The target is a TfoX family protein from Sphingobacteriaceae: MKRMYDLQMADRIRELLVDHEDVIEKMMFNGLCFMVDDKMLICVTNDDLLCRIGEASAAEELGKGTCRQMIMRGRASKHFVYVPIEAAAHEKDLKYWVGLCLNFNPQAESSKRNK

The starting binder is an antibody Fv: VH: QVQLQESGPGLVAPSQSLSITCTVSGFSLTSYSVNWVRQPPGKGLEWLGMIKGLGTTYYNSALKSRLSISKDNSKSQVFLKMNSLHTDDTARYYCARDEYMNMAYWGQGTTVTVSS VL: DIVLTQSPASLSASVGETVTITCRASGNIIFFLAWYQQKQGKSPQLLVYYADLLEDGVPSRFSGSGSGTQYSLKINSLQPDDFGSYYCQHTFPPKTFGGGTKLEIK

Folding the sequences together gives this model.
């Protein structure tokens, strides 16, 4: 079976989230997405982490050159960045990105329809 | 090599304003955040605020009305201004650079005494 | 702003003992928690960051742990050089320090 995402990275993220309630894993964005409170937190593909960190953090990280703009339908997303998997190889780097995602998550909009 | 050095007035009268300069070397202020921290004699550390690489500022909520942090990227200088000084503002003032949000590099600090 | 309650405020211990200092946060700080050591008359030095990662050059007898709102710094086999003050810090802005723990030789 062809892999859709980096399995070791997914396990590392799973371990960081072990004390969080209501974590659901879904296949989205050509990878495995971790959902917290019905909101996309972070997604793992074979090559990248898709990090939902909010506009302020995204602008700062893009200014440092540590990540890439997410482009969706020809438009830049203000809240999302792509981080190469190798840039999160060390635990300090993974904790940094997951931490930014967790910090923004309470403010994020749900991926489910409001009903 | 990363270095930070604080420079301040030493002695300031109550009700006046404090201005301290943090001069940095070994890194660009456009790429790193710089924090201000103070420590009154014999007491603990108090975070005052920070300025991020793109210029966004955050302040200690209790002191925000009296604080202003700014910088000049081309001069490698960060500035702290505090208005309406009180004798309780007597402290050693530090600047420190973030590394992954943690204050890994500190200046030696400069002592400011607020006294008549 | 997050309030950090650090305990104990002071602690006496002998060389070779193991001590634990605790830090409780007023809300979930994830793992944005650092520990600093400050010797008399010196600038603070980072020991532990992201709750449990050891800064380069810090002896392995130091360790951090915790998550959510409860964090600890453990110092195994105290050395003479370990006496001084210790501070926890919530590192995501706005940042805050704990009140400090003074570790003295018994």
């Amino acid at each position: 079976m062809k892999r859709m995402y980096d399995l070791q990275m997914a396990d590392r993220i799973r371990e960081l989230l072990v004390d969080h309630e209501d974590v659901i894993e879904k296949m989205m964005f050509n990878g495995l997405c971790f959902m917290v409170d019905d909101k996309m937190l972070i997604c793992v593909t074979n090559d990248d982490l898709l990090c939902r960190i909010g506009e302020a953090s995204a602008a700062e990280e893009l200014g440092k050159g540590t990540c890439r703009q997410m482009i969706m339908r020809g438009r830049a997303s203000k809240h999302f960045v792509y981080v190469p998997i190798e840039a999160a190889a060390h635990e300090k780097d993974l904790k940094y990105w997951v931490g930014l995602c967790l910090n923004f998550n309470p403010q994020a909009e749900s991926s489910k329809r409001n009903k | 090599q990363v270095q930070l050095q604080e420079s301040g007035p030493g002695l300031v009268a109550p009700s006046q304003s404090l201005s301290i300069t943090c001069t940095v070397s070994g890194f660009s202020l456009t790429s790193y955040s710089v924090n201000w921290v103070r420590q009154p004699p014999g007491k603990g550390l108090e975070w005052l605020g920070m300025i991020k690489g793109l210029g966004t500022t955050y302040y200690n909520s209790a002191l925000k009305s009296r604080l202003s942090i700014s910088k000049d990227n081309s001069k490698s200088q960060v500035f702290l201004k505090m208005n309406s000084l009180h004798t309780d503002d007597t402290a050693r003032y530090y600047c420190a650079r973030d590394e992954y949000m943690n204050m890994a590099y500190w200046g030696q600090g400069t002592t400011v005494t607020v006294s008549s | 702003d997050i309030v950090l309650t650090q305990s104990p405020a002071s602690l006496s211990a002998s060389v070779g003992e193991t001590v634990t200092i605790t830090c409780r946060a007023s809300g979930n700080i994830i793992f944005f928690l650092a520990w600093y050591q400050q010797k008399q008359g010196k600038s603070p030095q980072l020991l532990v960051y992201y709750a449990d990662l050891l800064e380069d050059g810090v002896p392995s007898r130091f360790s951090g742990s915790g998550s959510g709102t409860q964090y600890s710094l453990k110092i195994n086999s105290l050395q003479p050089d370990d006496f001084g003050s210790y501070y926890c810090q919530h590192t995501f802005p706005p940042k805050t320090f704990g009140g400090g723990t003074k570790l003295e030789i018994k």

The site is mostly helical. Its center runs from target Glu91 to Asn103, mixing charged and hydrophobic side chains, with further contacts at Glu60 and the loop residue Asp19. Numbering is sequential along each chain, and binder residues are always marked heavy-chain or light-chain.

All the structures and binding effects here are computed, with none measured in a laboratory. Each trial mutates the incumbent, the best design so far.

Problem: Light-chain Asp52 in CDR-L2 forms a salt bridge with target Lys95. Would you keep Asp52His or drop it?

Solution: Drop it; predicted binding suffers badly. The variant cannot be placed reliably on the target. Histidine removes the negative charge, which suggests that pairing with Lys95 matters.

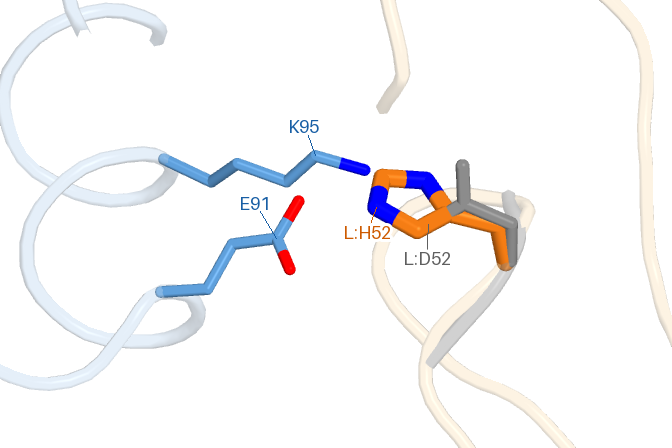
Light-chain Asp52His is overlaid on the earlier pose, with the old side chain gray, the new one orange, and target Glu91 and Lys95 blue. Each close-up shows one of several predicted models, with close polar atoms joined by dashes; the description keeps to bonds found in a majority of the models.

Problem: Light-chain Phe31 in CDR-L1 rests against target Lys95, Val98 and Gly99. Does Phe31Ala improve or worsen binding?

Solution: It worsens predicted binding sharply, and no dependable complex emerges. A methyl group probably cannot cover the helix surface that the ring does.

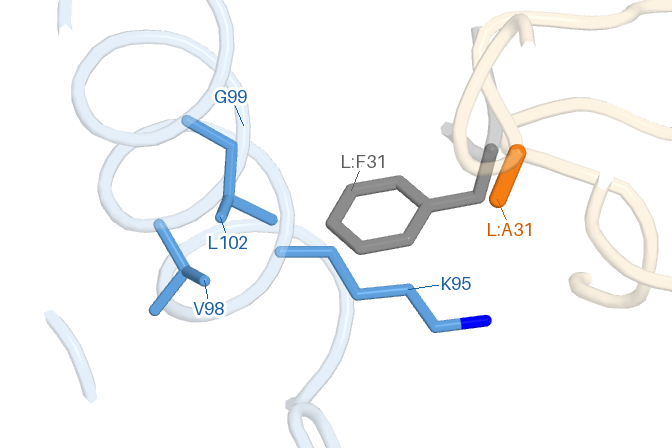
Light-chain Phe31Ala is overlaid on the earlier pose beside target Lys95, Val98, Gly99 and Leu102.

Problem: Light-chain Tyr49, a framework residue, grazes target Lys92. Where does Tyr49Asp stand relative to the incumbent?

Solution: About level in predicted binding, so it is not adopted. The aspartate and light-chain Glu55 both gain salt bridges to Lys92, while heavy-chain Met101 loses target Leu100. These changes may cancel.

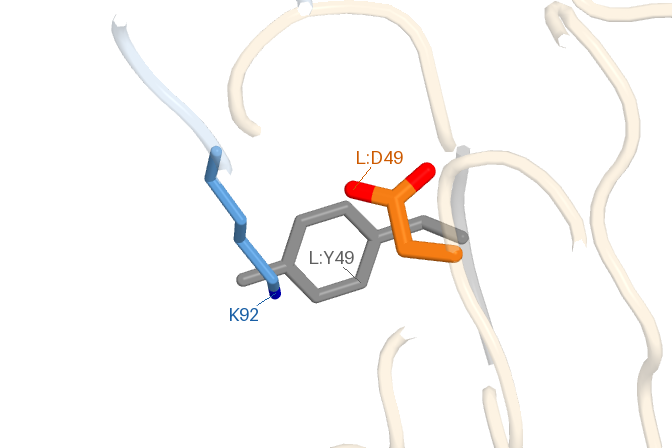
Light-chain Tyr49Asp is shown with target Lys92.

Problem: Could light-chain Phe31Gln, replacing the ring against target Lys95, Val98 and Gly99, weaken the interaction?

Solution: Yes, the predicted loss is large, and the binding geometry becomes uncertain. Glutamine is longer than alanine but polar, so the two results suggest a need for hydrophobic bulk.

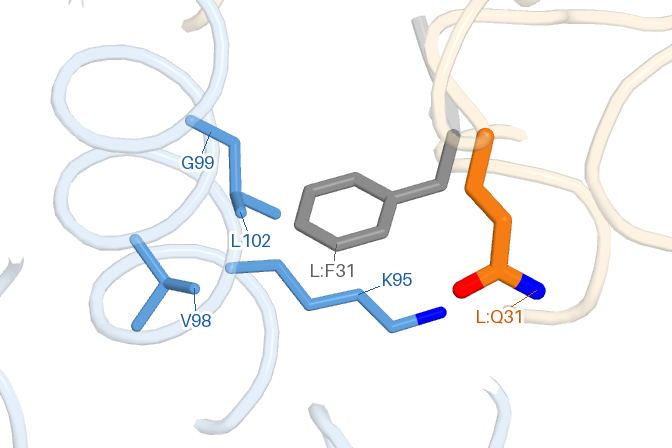
Light-chain Phe31Gln is shown with target Lys95, Val98, Gly99 and Leu102.

Problem: Light-chain Tyr50 in CDR-L2 lies against target Lys92, Lys95 and Tyr96, with a backbone hydrogen bond to Lys95. Would binding be better or worse after Tyr50Asp?

Solution: Far worse, by prediction, with no trustworthy placement. Even beside two lysines, a negative charge apparently cannot replace the broad aromatic surface.

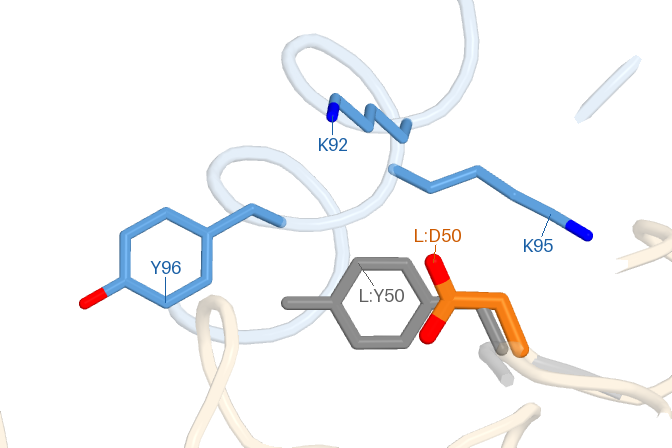
Light-chain Tyr50Asp is shown with target Lys92, Lys95 and Tyr96.

Problem: Light-chain Phe32 in CDR-L1 sits against target Gly99. Would you keep Phe32Trp or drop it?

Solution: Either way; predicted binding hardly shifts, and the incumbent stays. Tryptophan adds target Tyr96 and Leu100, but heavy-chain Met101 loses Leu100, so the larger ring may only redistribute contact.

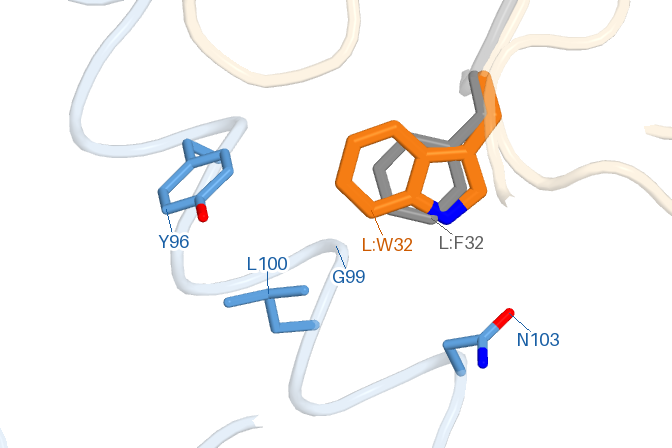
Light-chain Phe32Trp is shown with target Tyr96, Gly99, Leu100 and Asn103.

Problem: Heavy-chain Lys52 in CDR-H2 leans on target Glu60 and forms a salt bridge with it. Does Lys52His improve or worsen binding?

Solution: Neither; the prediction looks neutral, and lysine stays. Histidine touches Glu60 without the bridge, and heavy-chain Met101 loses target Leu100. This charge pair seems dispensable.

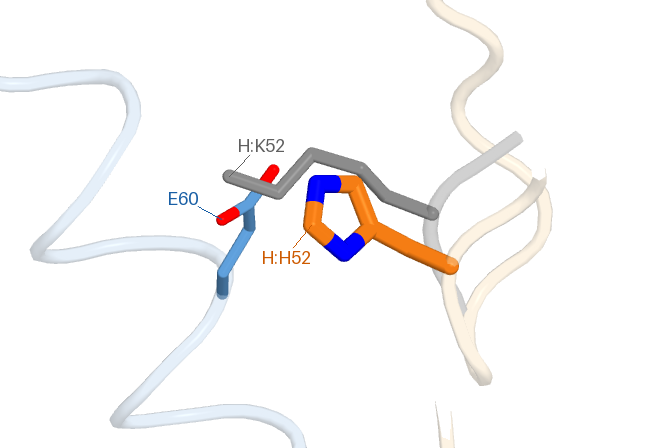
Heavy-chain Lys52His is shown with target Glu60.

Problem: Light-chain Phe32Leu swaps the ring against target Gly99 for a smaller, branched side chain. Where does this variant stand?

Solution: Ahead in predicted binding, so it becomes the incumbent. Leucine contacts target Leu102 instead, and heavy-chain Gly53 gains a backbone hydrogen bond to target Glu60. Light-chain Ile30 trades target Asn103 for His20, light-chain Phe31 trades target Gly99 for Leu16, and light-chain Tyr50 loses target Lys92. Less bulk may let the antibody settle differently.

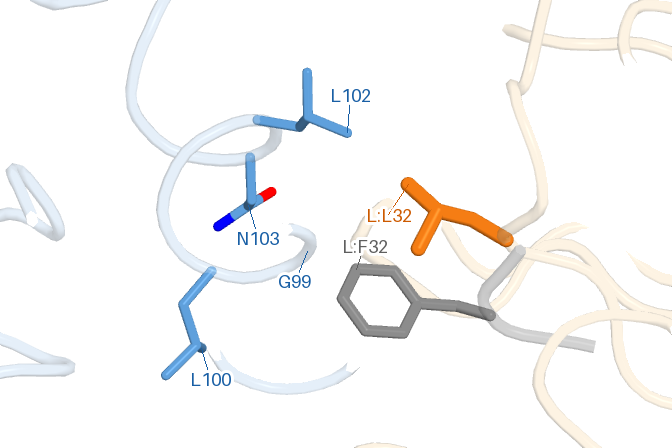
Light-chain Phe32Leu is shown with target Gly99, Leu100, Leu102 and Asn103.

Problem: Heavy-chain Thr56 in CDR-H2 just brushes target Ala56. Could Thr56Lys weaken the interaction?

Solution: Yes, it is predicted to. Lysine only skims target Ala56 and Gln107 and finds no salt bridge. The contacts do not clearly explain the loss.

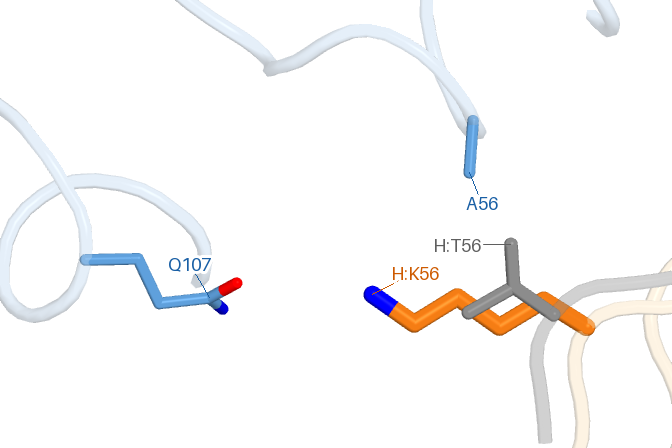
Heavy-chain Thr56Lys is shown with target Ala56 and Gln107.

Problem: Light-chain Asn28 in CDR-L1 hydrogen-bonds to the backbone of target Asp19. Would binding be better or worse after Asn28Val?

Solution: Worse, as modelled. Valine makes no lasting contact, though light-chain Phe31 regains target Gly99. The likely cost is the hydrogen bond, which valine's side chain cannot form.

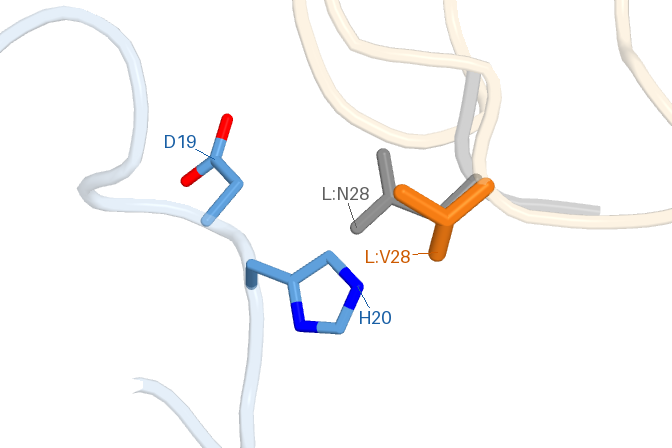
Light-chain Asn28Val is shown with target Asp19 and His20.

Problem: Heavy-chain Lys52 now touches target Ala56 as well as its salt-bridge partner Glu60. Would you keep Lys52Met or drop it?

Solution: Keep it; predicted binding improves, and the mutation joins the incumbent. Methionine stays against Glu60, and heavy-chain Leu54 gains a backbone hydrogen bond to that residue, although heavy-chain Met101 loses target Tyr96. Histidine's neutral result suggests that removing the charge is not enough. Methionine's flexible shape may help the loop approach.

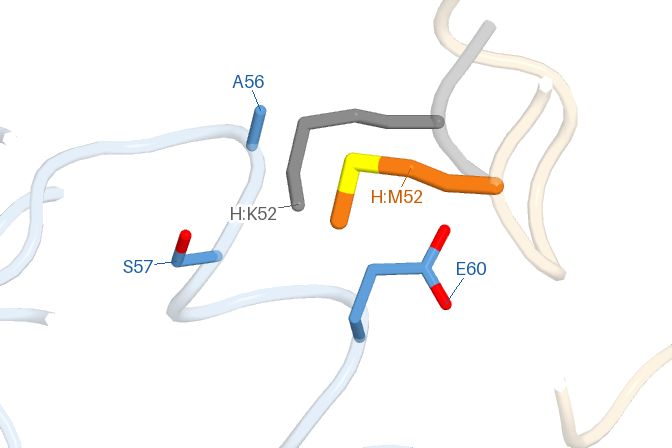
Heavy-chain Lys52Met is shown with target Ala56, Ser57 and Glu60.

Problem: Light-chain Phe92 in CDR-L3 contacts target Gly99, Leu100 and Asn103. Does Phe92Leu improve or worsen binding?

Solution: It improves predicted binding and is carried forward. Leucine meets target Leu102 and Asn103, while light-chain Phe31 gives up Leu102. Heavy-chain Met101 gains target Tyr96, Gly99 and Leu100, plausibly using room that the ring vacates.

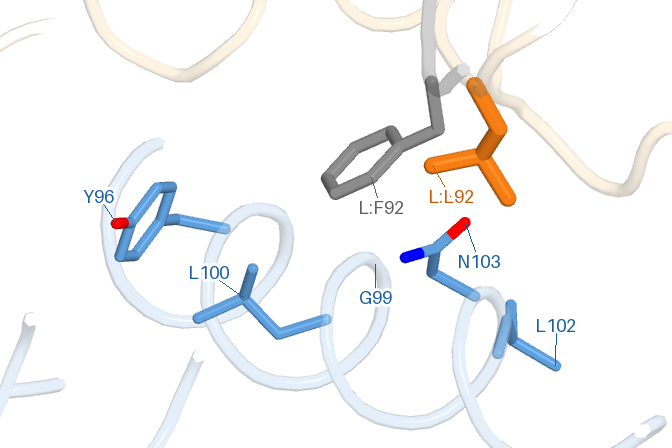
Light-chain Phe92Leu is shown with target Tyr96, Gly99, Leu100, Leu102 and Asn103.

Problem: Heavy-chain Tyr100 in CDR-H3 lies across target Lys92, Asp93 and Tyr96, hydrogen-bonding to Asp93. Where does Tyr100Met stand?

Solution: Behind the incumbent in predicted binding. Methionine still touches Asp93 and Tyr96 but loses the hydrogen bond, and both it and light-chain Tyr49 lose Lys92. The ring and its hydroxyl probably suit this partly polar patch better.

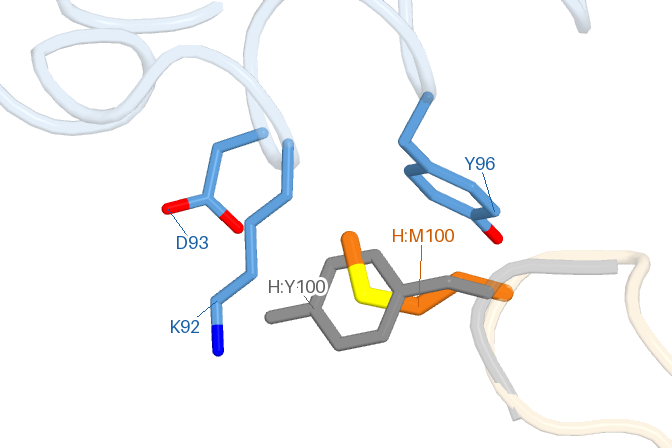
Heavy-chain Tyr100Met is shown with target Lys92, Asp93 and Tyr96.

Problem: Heavy-chain Ser31 in CDR-H1 scarcely reaches target Lys64. Could Ser31Gly weaken the interaction?

Solution: Unlikely; predicted binding stays similar, and the incumbent remains. Glycine is just as marginal, suggesting that the serine contributes little.

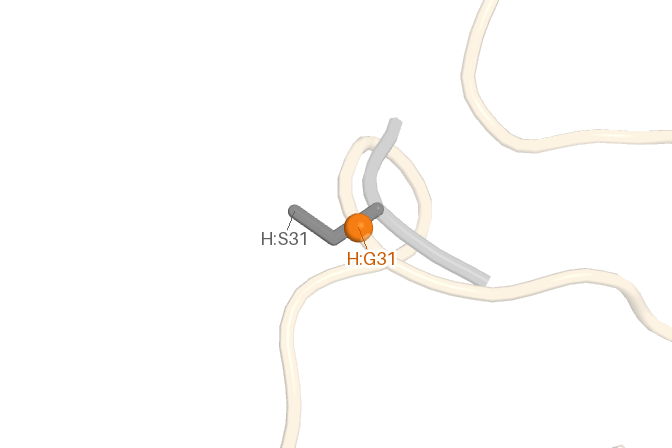
Heavy-chain Ser31Gly is shown with no target residue close enough to draw.

Problem: Heavy-chain Met101 in CDR-H3 nestles against target Tyr96, Gly99 and Leu100. Would binding be better or worse after Met101Glu?

Solution: Worse, according to the prediction. Glutamate retains only Tyr96. Light-chain Phe31 regains target Leu102, while light-chain Tyr50 loses target Lys92. This largely nonpolar patch probably offers a carboxylate nothing in return for shedding water.

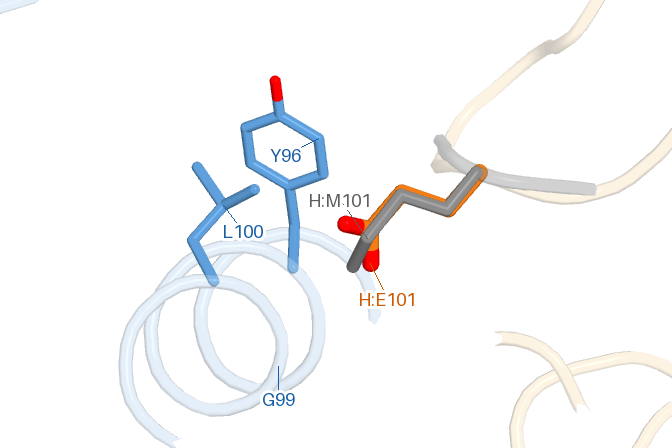
Heavy-chain Met101Glu is shown with target Tyr96, Gly99 and Leu100.

Problem: Heavy-chain Met103 in CDR-H3 has no consistent contact with the target. Would you keep Met103Leu or drop it?

Solution: Either way; computed binding is about the same, so methionine stays. Leucine does not engage the target either.

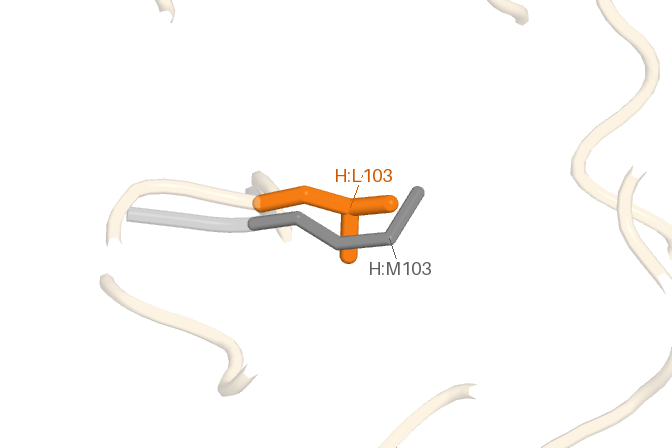
Heavy-chain Met103Leu is shown with no target residue close enough to draw.

The best design combines light-chain Phe32Leu/Phe92Leu with heavy-chain Lys52Met. Its interface is confidently modelled, and its predicted binding is far better than that of the starting design.

Its sequence is: VH: QVQLQESGPGLVAPSQSLSITCTVSGFSLTSYSVNWVRQPPGKGLEWLGMIMGLGTTYYNSALKSRLSISKDNSKSQVFLKMNSLHTDDTARYYCARDEYMNMAYWGQGTTVTVSS VL: DIVLTQSPASLSASVGETVTITCRASGNIIFLLAWYQQKQGKSPQLLVYYADLLEDGVPSRFSGSGSGTQYSLKINSLQPDDFGSYYCQHTLPPKTFGGGTKLEIK

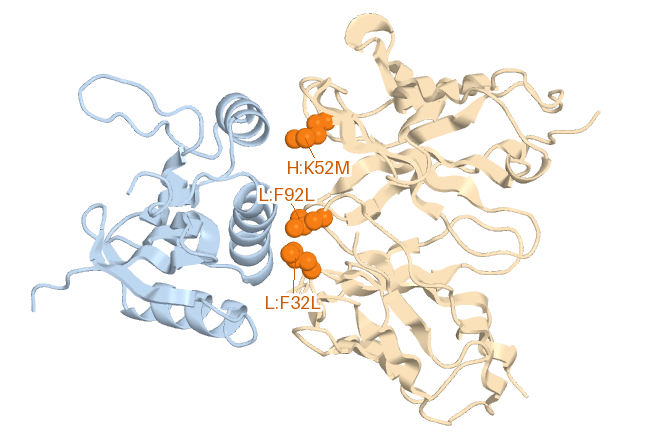
The final complex has the target in pale blue, the binder in pale orange and the mutated side chains as orange spheres.

What does this target want? Along its Lys92 to Val98 stretch, the predictions favor aromatic side chains at light-chain 31 and 50, tyrosine at heavy-chain 100, and light-chain Asp52 opposite target Lys95. Farther along, from target Gly99 to Asn103, they favor leucine over phenylalanine at light-chain 32 and 92, together with heavy-chain Met101. On the flanks, they favor heavy-chain Met52 with backbone hydrogen bonds at target Glu60, and light-chain Asn28 bonding to the backbone of target Asp19.

They argue against small or polar replacements for light-chain Phe31 and Tyr50, glutamate at heavy-chain 101, and lysine at heavy-chain 56. Salt bridges need judging individually: the one to target Lys95 appears important, the one to Glu60 appears expendable, and adding them at Lys92 brings no predicted gain.